User: The target is a helix-hairpin-helix domain-containing protein from Paraglaciecola: MMNKYTVAFLFSLSSLLFLPSFLHAAPVKNEASQVKTVKVNINTAHLEELILLPGIGAKKAQSIIEYRTKNGKFKSLNELTEVKGIGSKMLQKLEGRIKLN

The starting binder is an antibody Fv: VH: EVQLQESGPSLVKPSQTLSLTCSVTGDSITREANSWIRKFPGNKLEYMGYIDKFGDPEYHPSLKSRISITRDTSKNQYYLQLNSVTTEDTATYYCARGLLDYWGQGTSVTVSS VL: DIVLTQSPATLSVTPGDSVSLSCRASQSVYNELHWYQQKSHESPRLLIKYASTRESGIPSRFSGSGSGTDFTLSINSVETEDFGMYFCQQTDSSPWTFGGGTKLEIK

Co-folded model of the target and the binder:
Amino acid sequence: MMNKYTVAFLFSLSSLLFLPSFLHAAPVKNEASQVKTVKVNINTAHLEELILLPGIGAKKAQSIIEYRTKNGKFKSLNELTEVKGIGSKMLQKLEGRIKLN
Amino acid sequence: EVQLQESGPSLVKPSQTLSLTCSVTGDSITREANSWIRKFPGNKLEYMGYIDKFGDPEYHPSLKSRISITRDTSKNQYYLQLNSVTTEDTATYYCARGLLDYWGQGTSVTVSS
Amino acid sequence: DIVLTQSPATLSVTPGDSVSLSCRASQSVYNELHWYQQKSHESPRLLIKYASTRESGIPSRFSGSGSGTDFTLSINSVETEDFGMYFCQQTDSSPWTFGGGTKLEIK
């Protein structure tokens, strides 16, 4: 995963003063948000990829695999709540990090 | 207790369509995916395809041009159609469910003139 | 398609022997490898799912191991009702495929 950071409030402040030149010279203050640009395909991902998702350990990852084998491919992200141990709160944590295709 | 039972003809002529029914009791066919598998003479098993809990089928690529899997939820049945059969389609046909933890008893189909 | 190669094709044993049946995949199927038993004139019966998880009702003398490409079904102290065909199956990639089987027969 590529690791990049952006300081949004600095960008706001930097519009004030001096900022294009100084931004390329400024100390890096934040780590990258690169993880957010790579989504896990819940219909094809294996255990090793699924366990990288927040709140998804080996047991839940295996349950995802078992669900899609038993029932066919997921047709919507909300269908994840039918997997044992994955409720609406967990689905909210997963949104933006998962895809079907 | 989920039970599956295949039914249909035991003899089909070449170039005709093989049509089989799987009757399911003990649970709704909309709970899990439902599959067709066949076993050729010589003990070779082939997974033919499934119809998922939403009614959408998926097929083995080699059969895709001549296979159809459909269902009737009001009868709790799902169906296999295999068009343009040849003697190479002679097999025992099984319906199965989920992770193939429930199987029917199988029905023997011979394709012969 | 993923080819599953089972060996040996036939295994002749005396009741009480312990045996191992091999299934080798042409590419990694991770843990998505399952084992079935089929006796004469019966439907297949799921024994082991996901490489090593015994299905409910299956005797503890059956166990599975392996991951990736190399899998083993073990039967500790074969009983007379264990004779028949054994198949492996993968569900990692479409199309799902079965191995060619191992016949377990009485010596």
């Amino acid at each position: 995963m590529m690791n990049k950071y952006t300081v949004a409030f600095l960008f706001s402040l930097s519009s004030l003063l001096f900022l294009p030149s100084f931004l390329h010279a400024a100390p890096v203050k934040n780590e990258a948000s690169q993880v957010k640009t790579v989504k896990v395909n819940i219909n094809t991902a294996h255990l090793e990829e699924l366990i990288l998702l927040p709140g998804i350990g080996a047991k839940k990852a295996q349950s995802i695999i078992e669900y899609r084998t038993k029932n066919g491919k997921f047709k919507s992200l909300n269908e994840l709540t039918e997997v044992k141990g994955i409720g609406s709160k967990m689905l909210q944590k997963l949104e933006g990090r998962i895809k079907l295709n | 207790e989920v039970q599956l039972q295949e039914s249909g003809p035991s003899l089909v002529k070449p170039s005709q369509t093989l049509s089989l029914t799987c009757s399911v009791t003990g649970d709704s066919i909309t709970r899990e995916a439902n599959s067709w598998i066949r076993k050729f003479p010589g003990n070779k098993l082939e997974y033919m395809g499934y119809i998922d809990k939403f009614g959408d089928p998926e097929y083995h690529p080699s059969l895709k041009s001549r296979i159809s899997i459909t269902r009737d939820t009001s009868k709790n049945q799902y169906y296999l159609q295999l068009n343009s059969v040849t003697t190479e389609d002679t097999a025992t046909y099984y319906c199965a469910r989920g992770l193939l933890d429930y199987w029917g008893q199988g029905t023997s189909v011979t394709v012969s003139s | 398609d993923i080819v599953l190669t089972q060996s040996p094709a036939t295994l002749s044993v005396t009741p009480g022997d312990s045996v191992s049946l091999s299934c080798r995949a042409s590419q990694s199927v991770y843990n998505e490898l399952h084992w079935y038993q089929q006796k004469s004139h019966e439907s297949p019966r799921l024994l082991i799912k996901y490489a090593s998880t015994r299905e409910s009702g299956i005797p503890s003398r059956f166990s599975g191991s392996g991951s990736g490409t190399d899998f083993t079904l073990s039967i500790n102290s074969v009983e007379t009702e264990d004779f028949g065909m054994y198949f492996c199956q993968q569900t990692d990639s479409s199309p799902w495929t079965f191995g060619g089987g191992t016949k377990l027969e009485i010596k």

Where do they meet?

Reply: The site centres on a helical stretch of the target from Gln62 to Asn71 and the following loop through Lys75, with His46, Glu48 and Glu79 nearby. The heavy chain mostly covers target Lys70 onward, and the light chain the earlier residues. Binder residues are labelled heavy or light, and numbering is sequential along each chain. Every structure and binding outcome here is computed, not measured.

User: How does light Tyr50→Arg stack up against the parent, meaning the best design so far?

Reply: Roughly level in the predictions, so the parent stays. Arginine rests against target Glu66 as tyrosine does, suggesting that either long side chain serves. Light Asn31 loses its hydrogen bond to target Gln62, while heavy Glu58 gains a salt bridge to target Lys73.

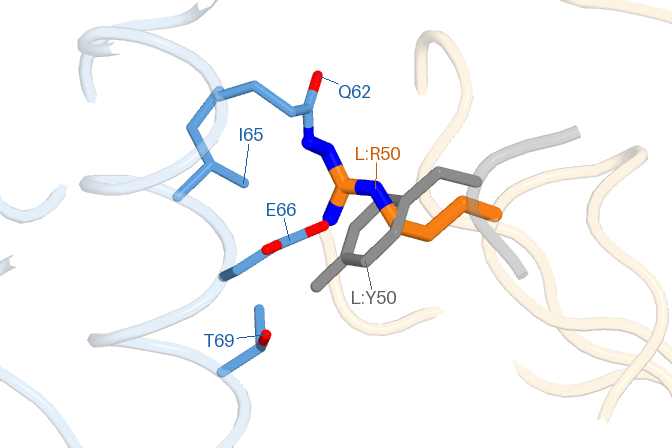
Light Tyr50→Arg, with the old side chain gray, the new one orange, and target Gln62, Ile65, Glu66 and Thr69 blue. Each close-up shows one of several predicted models, with close polar atoms joined by dashes; the discussion ignores those that don't recur across predictions.

User: Should I expect heavy Asp52→Leu with light Tyr30→Ser to boost binding?

Reply: No, expect a steep decline. In the parent, heavy Asp52 pairs with target Lys75, and light Tyr30 lies against target His46 and Glu48. The candidate cannot be placed reliably on the target. Losing the charge, the ring or both could be responsible.

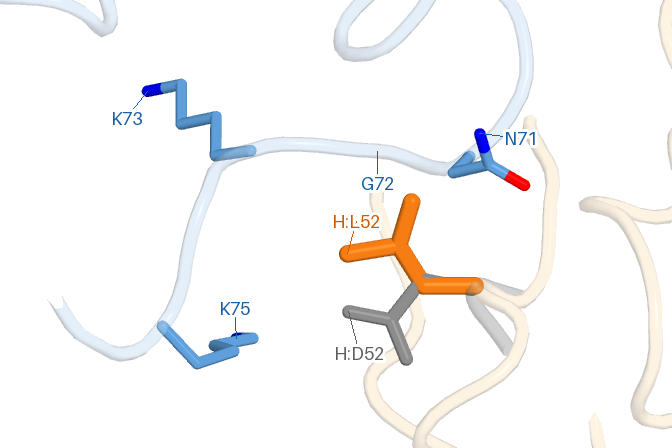
Heavy Asp52→Leu, overlaid on the parent's pose, near target Asn71, Gly72, Lys73 and Lys75.

User: Is heavy Lys53→Gly an improvement?

Reply: No, a large predicted regression. The lysine hydrogen-bonds to target Tyr67, touches Asn71 and forms a salt bridge with Glu82. Glycine has no side chain to do any of that, and no dependable binding arrangement emerges.

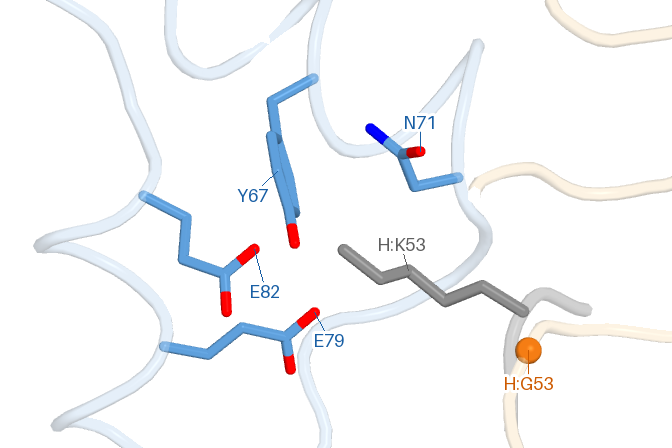
Heavy Lys53→Gly, overlaid on the parent's pose, near target Tyr67, Asn71, Glu79 and Glu82.

User: Give me a call on heavy Lys53→Ser: keep, cut or indifferent?

Reply: Cut; predicted binding worsens sharply. Again the model settles on no clear complex. A small polar group does not substitute for lysine, so reaching target Tyr67 and Glu82 probably takes length, positive charge or both.

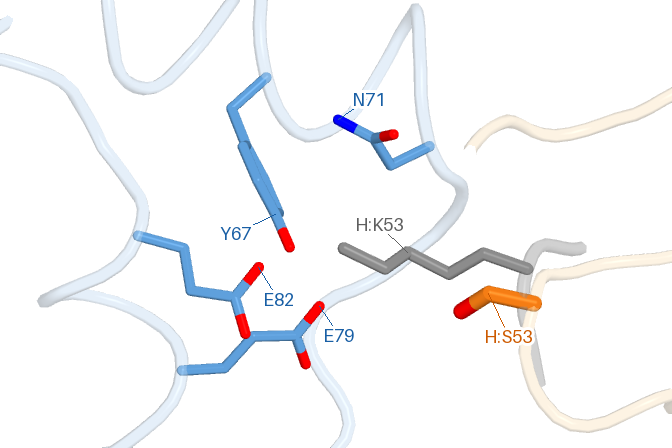
Heavy Lys53→Ser, overlaid on the parent's pose, beside target Tyr67, Asn71, Glu79 and Glu82.

User: Tag heavy Glu32→Tyr as better, worse or tie.

Reply: A predicted tie, so it is not adopted. Glutamate's salt bridge to target Lys70 gives way to a ring lying against Lys70 and Asn71, and heavy Glu58 pairs with target Lys73. These gains may offset the loss.

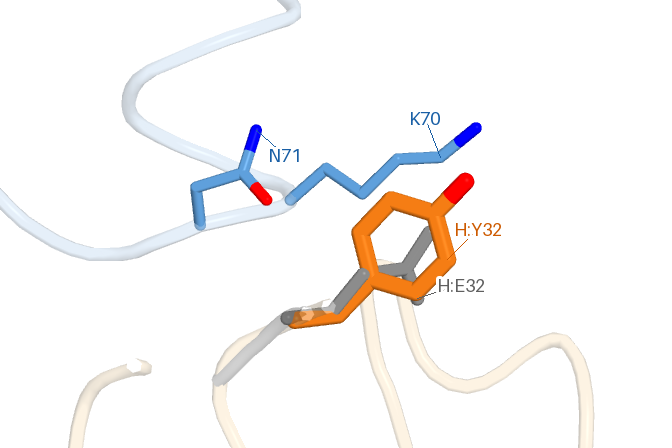
Heavy Glu32→Tyr, with the parent overlaid on the new pose, beside target Lys70 and Asn71.

User: How does light Trp96→Arg compare with the parent?

Reply: Ahead of it in predicted binding, and this candidate becomes the parent. Tryptophan simply leans on target Thr69. Arginine keeps that contact and hydrogen-bonds to the backbone of target Arg68 and Thr69. Carbonyl oxygens near a helix's end are often free to accept such bonds, which plausibly explains the gain.

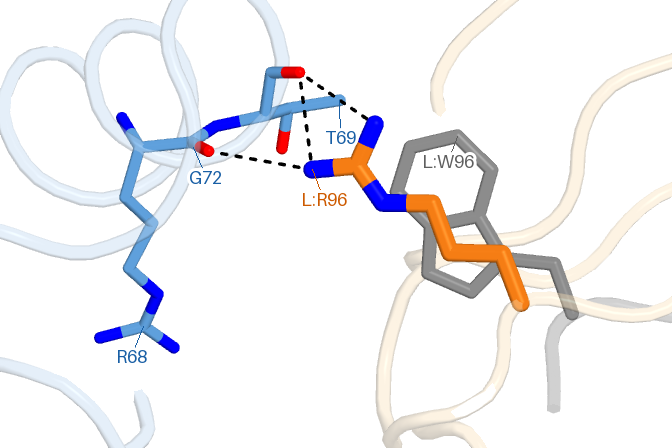
Light Trp96→Arg beside target Arg68, Thr69 and Gly72.

User: Is heavy Gly98→Tyr likely to boost binding?

Reply: No, expect a large decline. The glycine only grazes target Thr69 and Lys70, and with tyrosine the binder's placement becomes uncertain. There may be no room for a large side chain, or the loop may need glycine's flexibility.

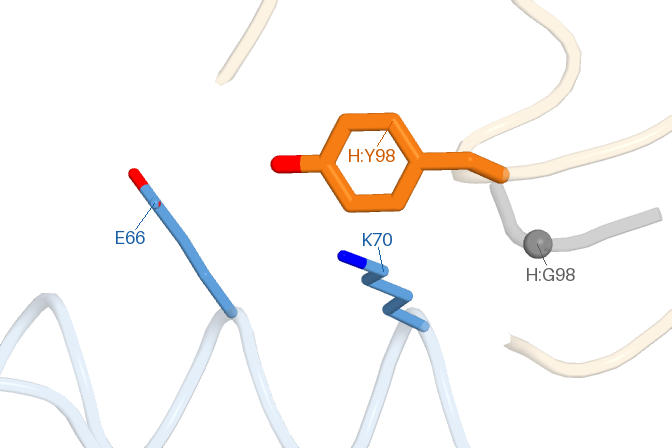
Heavy Gly98→Tyr beside target Glu66 and Lys70.

User: Do light Tyr30→Gln and light Glu32→Asp together improve binding?

Reply: No, they give a large computed regression. Glutamine keeps tyrosine's contact with target His46, but light Asp92 loses its hydrogen bond to that histidine. Light Glu32 touches target Ile65 and pairs with Arg68, whereas the shorter aspartate hardly reaches either. Heavy Glu58 also loses a salt bridge to target Lys75. Neither replacement can be blamed alone.

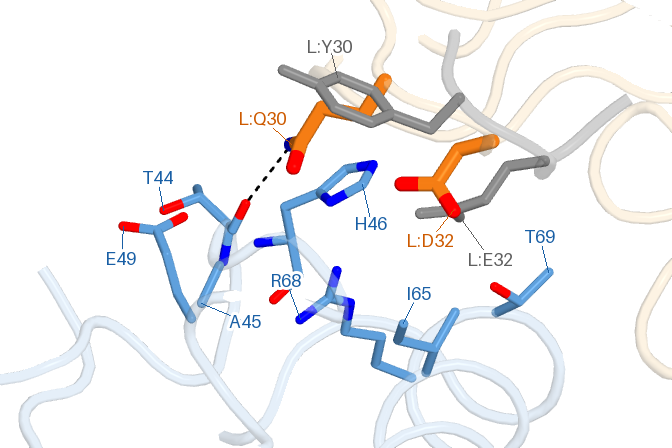
Light Tyr30→Gln and light Glu32→Asp near target His46, Ile65, Arg68 and Thr69.

User: What is the call on heavy Phe54→Leu with light Arg96→Trp?

Reply: Cut; modelled binding worsens. Heavy Phe54 sits against target Glu79, while leucine contacts Lys75 instead. Restoring tryptophan removes the hydrogen bonds to the target backbone. That undoes the earlier gain and may account for the decline, leaving leucine's own effect unclear.

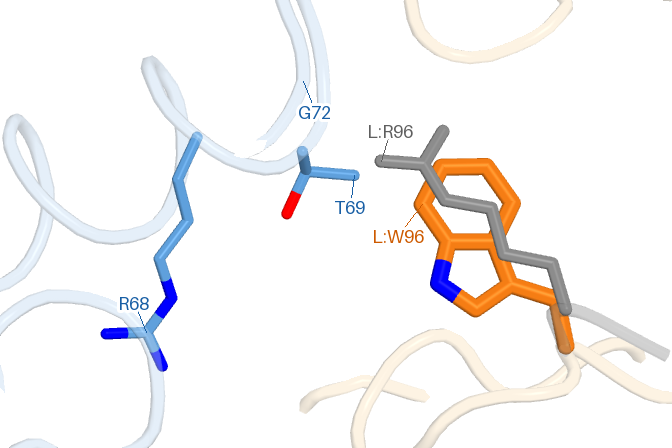
Light Arg96→Trp beside target Arg68, Thr69 and Gly72.

User: Better, worse or tie for heavy Ala33→Tyr?

Reply: Far worse, by prediction. Alanine fits against target Asn71, and the tyrosine candidate has no trustworthy pose. A large, rigid ring is probably hard to accommodate so close to the target.

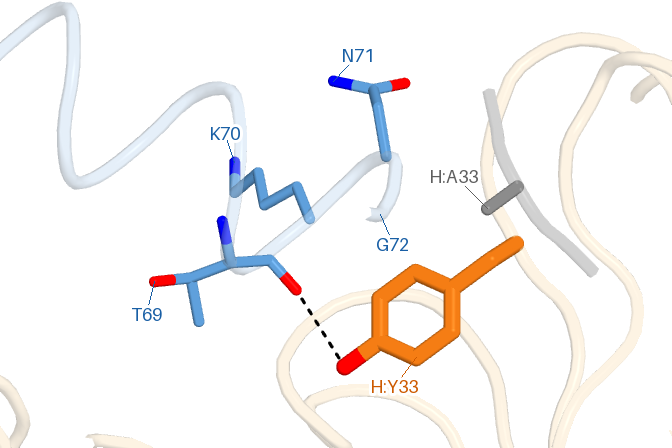
Heavy Ala33→Tyr near target Thr69, Lys70, Asn71 and Gly72.

User: Where does heavy Asp52→Glu with heavy Gly98→Arg stand against the parent?

Reply: Far behind it in the predictions. The parent's aspartate pairs with target Lys75 and its glycine skims Thr69 and Lys70, but the candidate's contacts are too uncertain to read. Crowding at heavy position 98 would fit the tyrosine result, though the longer acid could also contribute.

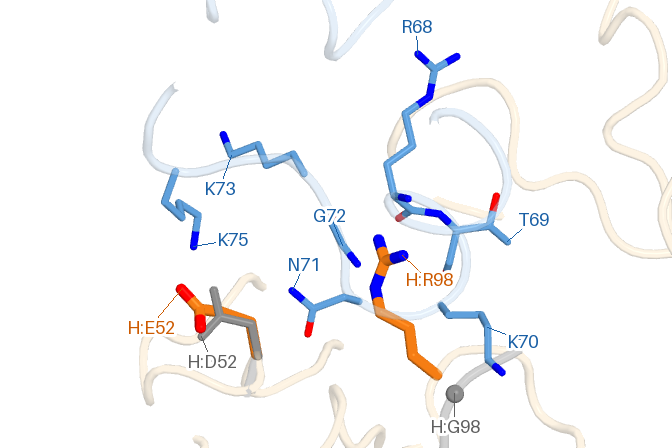
Heavy Asp52→Glu and heavy Gly98→Arg, overlaid on the parent's pose, near target Thr69, Lys70 and Lys75.

User: Should I expect a boost from light Glu32→Ser?

Reply: Yes, a boost is predicted, making this the new parent. Serine gives up the salt bridge to target Arg68 and most of the contact with Ile65. Meanwhile, light Tyr30 regains contact with target Glu48, and light Asn31 its hydrogen bond to target Gln62. A small neutral residue may let these neighbours settle better. Losing that salt bridge therefore seems insufficient to explain the earlier light Asp32 candidate.

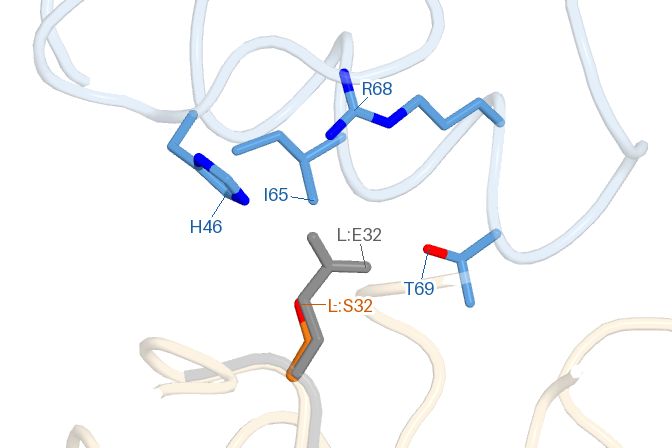
Light Glu32→Ser near target His46, Ile65, Arg68 and Thr69.

User: Does light Ser94→Ala represent an improvement?

Reply: No; predicted binding is about the same, and serine stays. Neither residue makes a lasting contact with the target, which probably explains the indifference, although heavy Lys53 loses its packing against target Asn71.

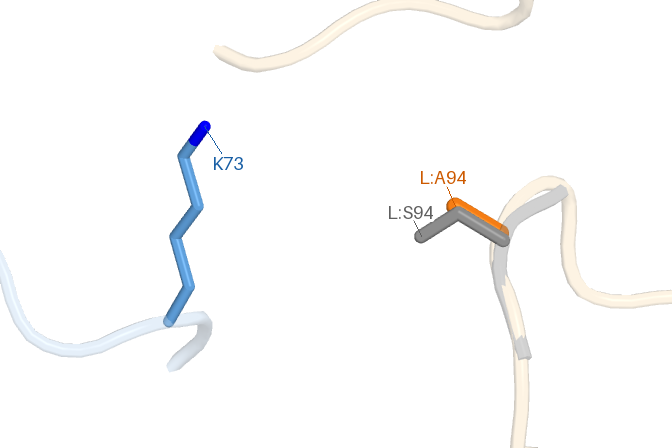
Light Ser94→Ala shown with target Lys73.

User: Keep, cut or indifferent on light Tyr50→Asn?

Reply: Cut; binding is expected to weaken. Tyrosine lies against target Glu66, while asparagine only brushes Gln62. The contacts just regained by light Tyr30 and light Asn31 also disappear. Since arginine ties here in an earlier parent, reach seems more important than aromaticity.

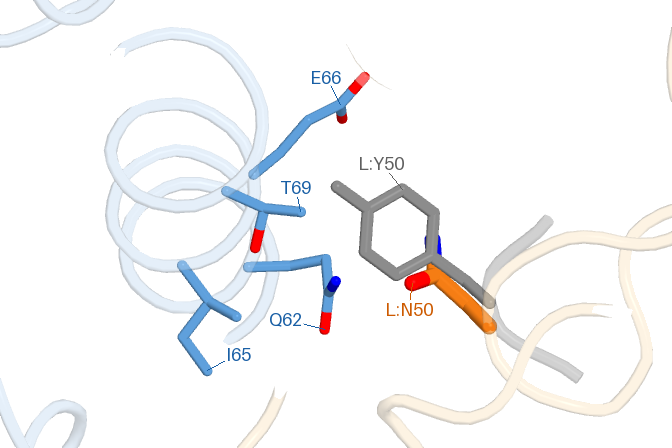
Light Tyr50→Asn near target Gln62, Ile65, Glu66 and Thr69.

User: Which tag fits light Arg96→Trp on its own?

Reply: Worse, as modelled. Both residues touch target Thr69, but tryptophan loses the hydrogen bond to its backbone. No other contact changes, which supports that bond as the source of arginine's advantage.

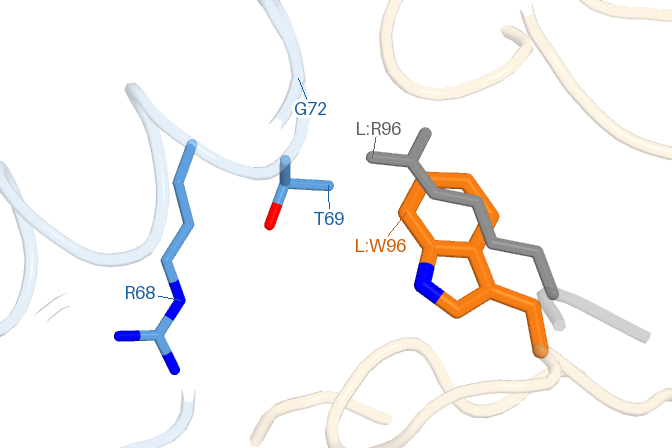
Light Arg96→Trp near target Arg68, Thr69 and Gly72.

User: How does heavy Ala33→Leu with heavy Asp101→Glu stack up?

Reply: Ahead of the parent in predicted binding, so both carry forward. Leucine keeps alanine's backbone hydrogen bond to target Lys70 and its contact with Asn71, and adds packing against Lys70. The longer glutamate forms a salt bridge with that lysine, where aspartate has no stable contact. Heavy Tyr50 loses a hydrogen bond to the backbone of target Lys73. Either replacement, or both, could supply the gain.

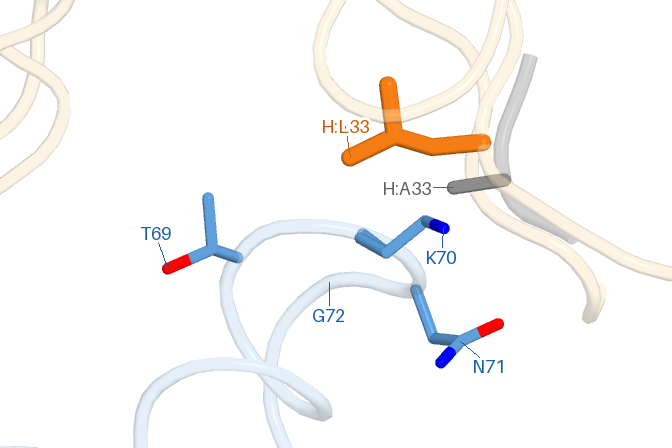
Heavy Ala33→Leu beside target Thr69, Lys70, Asn71 and Gly72.

User: Which design comes out best overall?

Reply: The one carrying heavy Ala33→Leu, heavy Asp101→Glu, light Glu32→Ser and light Trp96→Arg. It is predicted to bind far better than the start, with a confidently modelled interface.

Its sequence is: VH: EVQLQESGPSLVKPSQTLSLTCSVTGDSITRELNSWIRKFPGNKLEYMGYIDKFGDPEYHPSLKSRISITRDTSKNQYYLQLNSVTTEDTATYYCARGLLEYWGQGTSVTVSS VL: DIVLTQSPATLSVTPGDSVSLSCRASQSVYNSLHWYQQKSHESPRLLIKYASTRESGIPSRFSGSGSGTDFTLSINSVETEDFGMYFCQQTDSSPRTFGGGTKLEIK

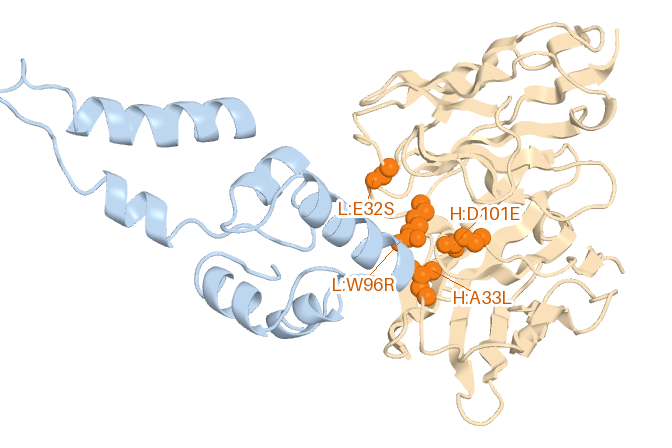
The final complex, with the target pale blue, the binder pale orange and the changed side chains as orange spheres.

User: What does this target want from a binder?

Reply: The predictions favor acids facing its lysines: heavy Asp52 and Asp56 at target Lys75, and heavy Glu32 and Glu101 at target Lys70, though tyrosine also serves at heavy position 32. They favor long, positive hydrogen-bond donors at heavy Lys53, reaching target Tyr67, and light Arg96, reaching the backbone of target Thr69.

Modelled packing comes from heavy Leu33 against target Lys70 and Asn71, heavy Phe54 against target Lys75 and Glu79, light Tyr30 against target His46, and a long side chain at light position 50 against target Glu66. At light position 32, small neutral serine is preferred even at the cost of a salt bridge.

The predictions argue against shortening heavy Lys53 or light Tyr50, returning light Arg96 to tryptophan, putting tyrosine at heavy position 33, or replacing heavy Gly98 with something bulky.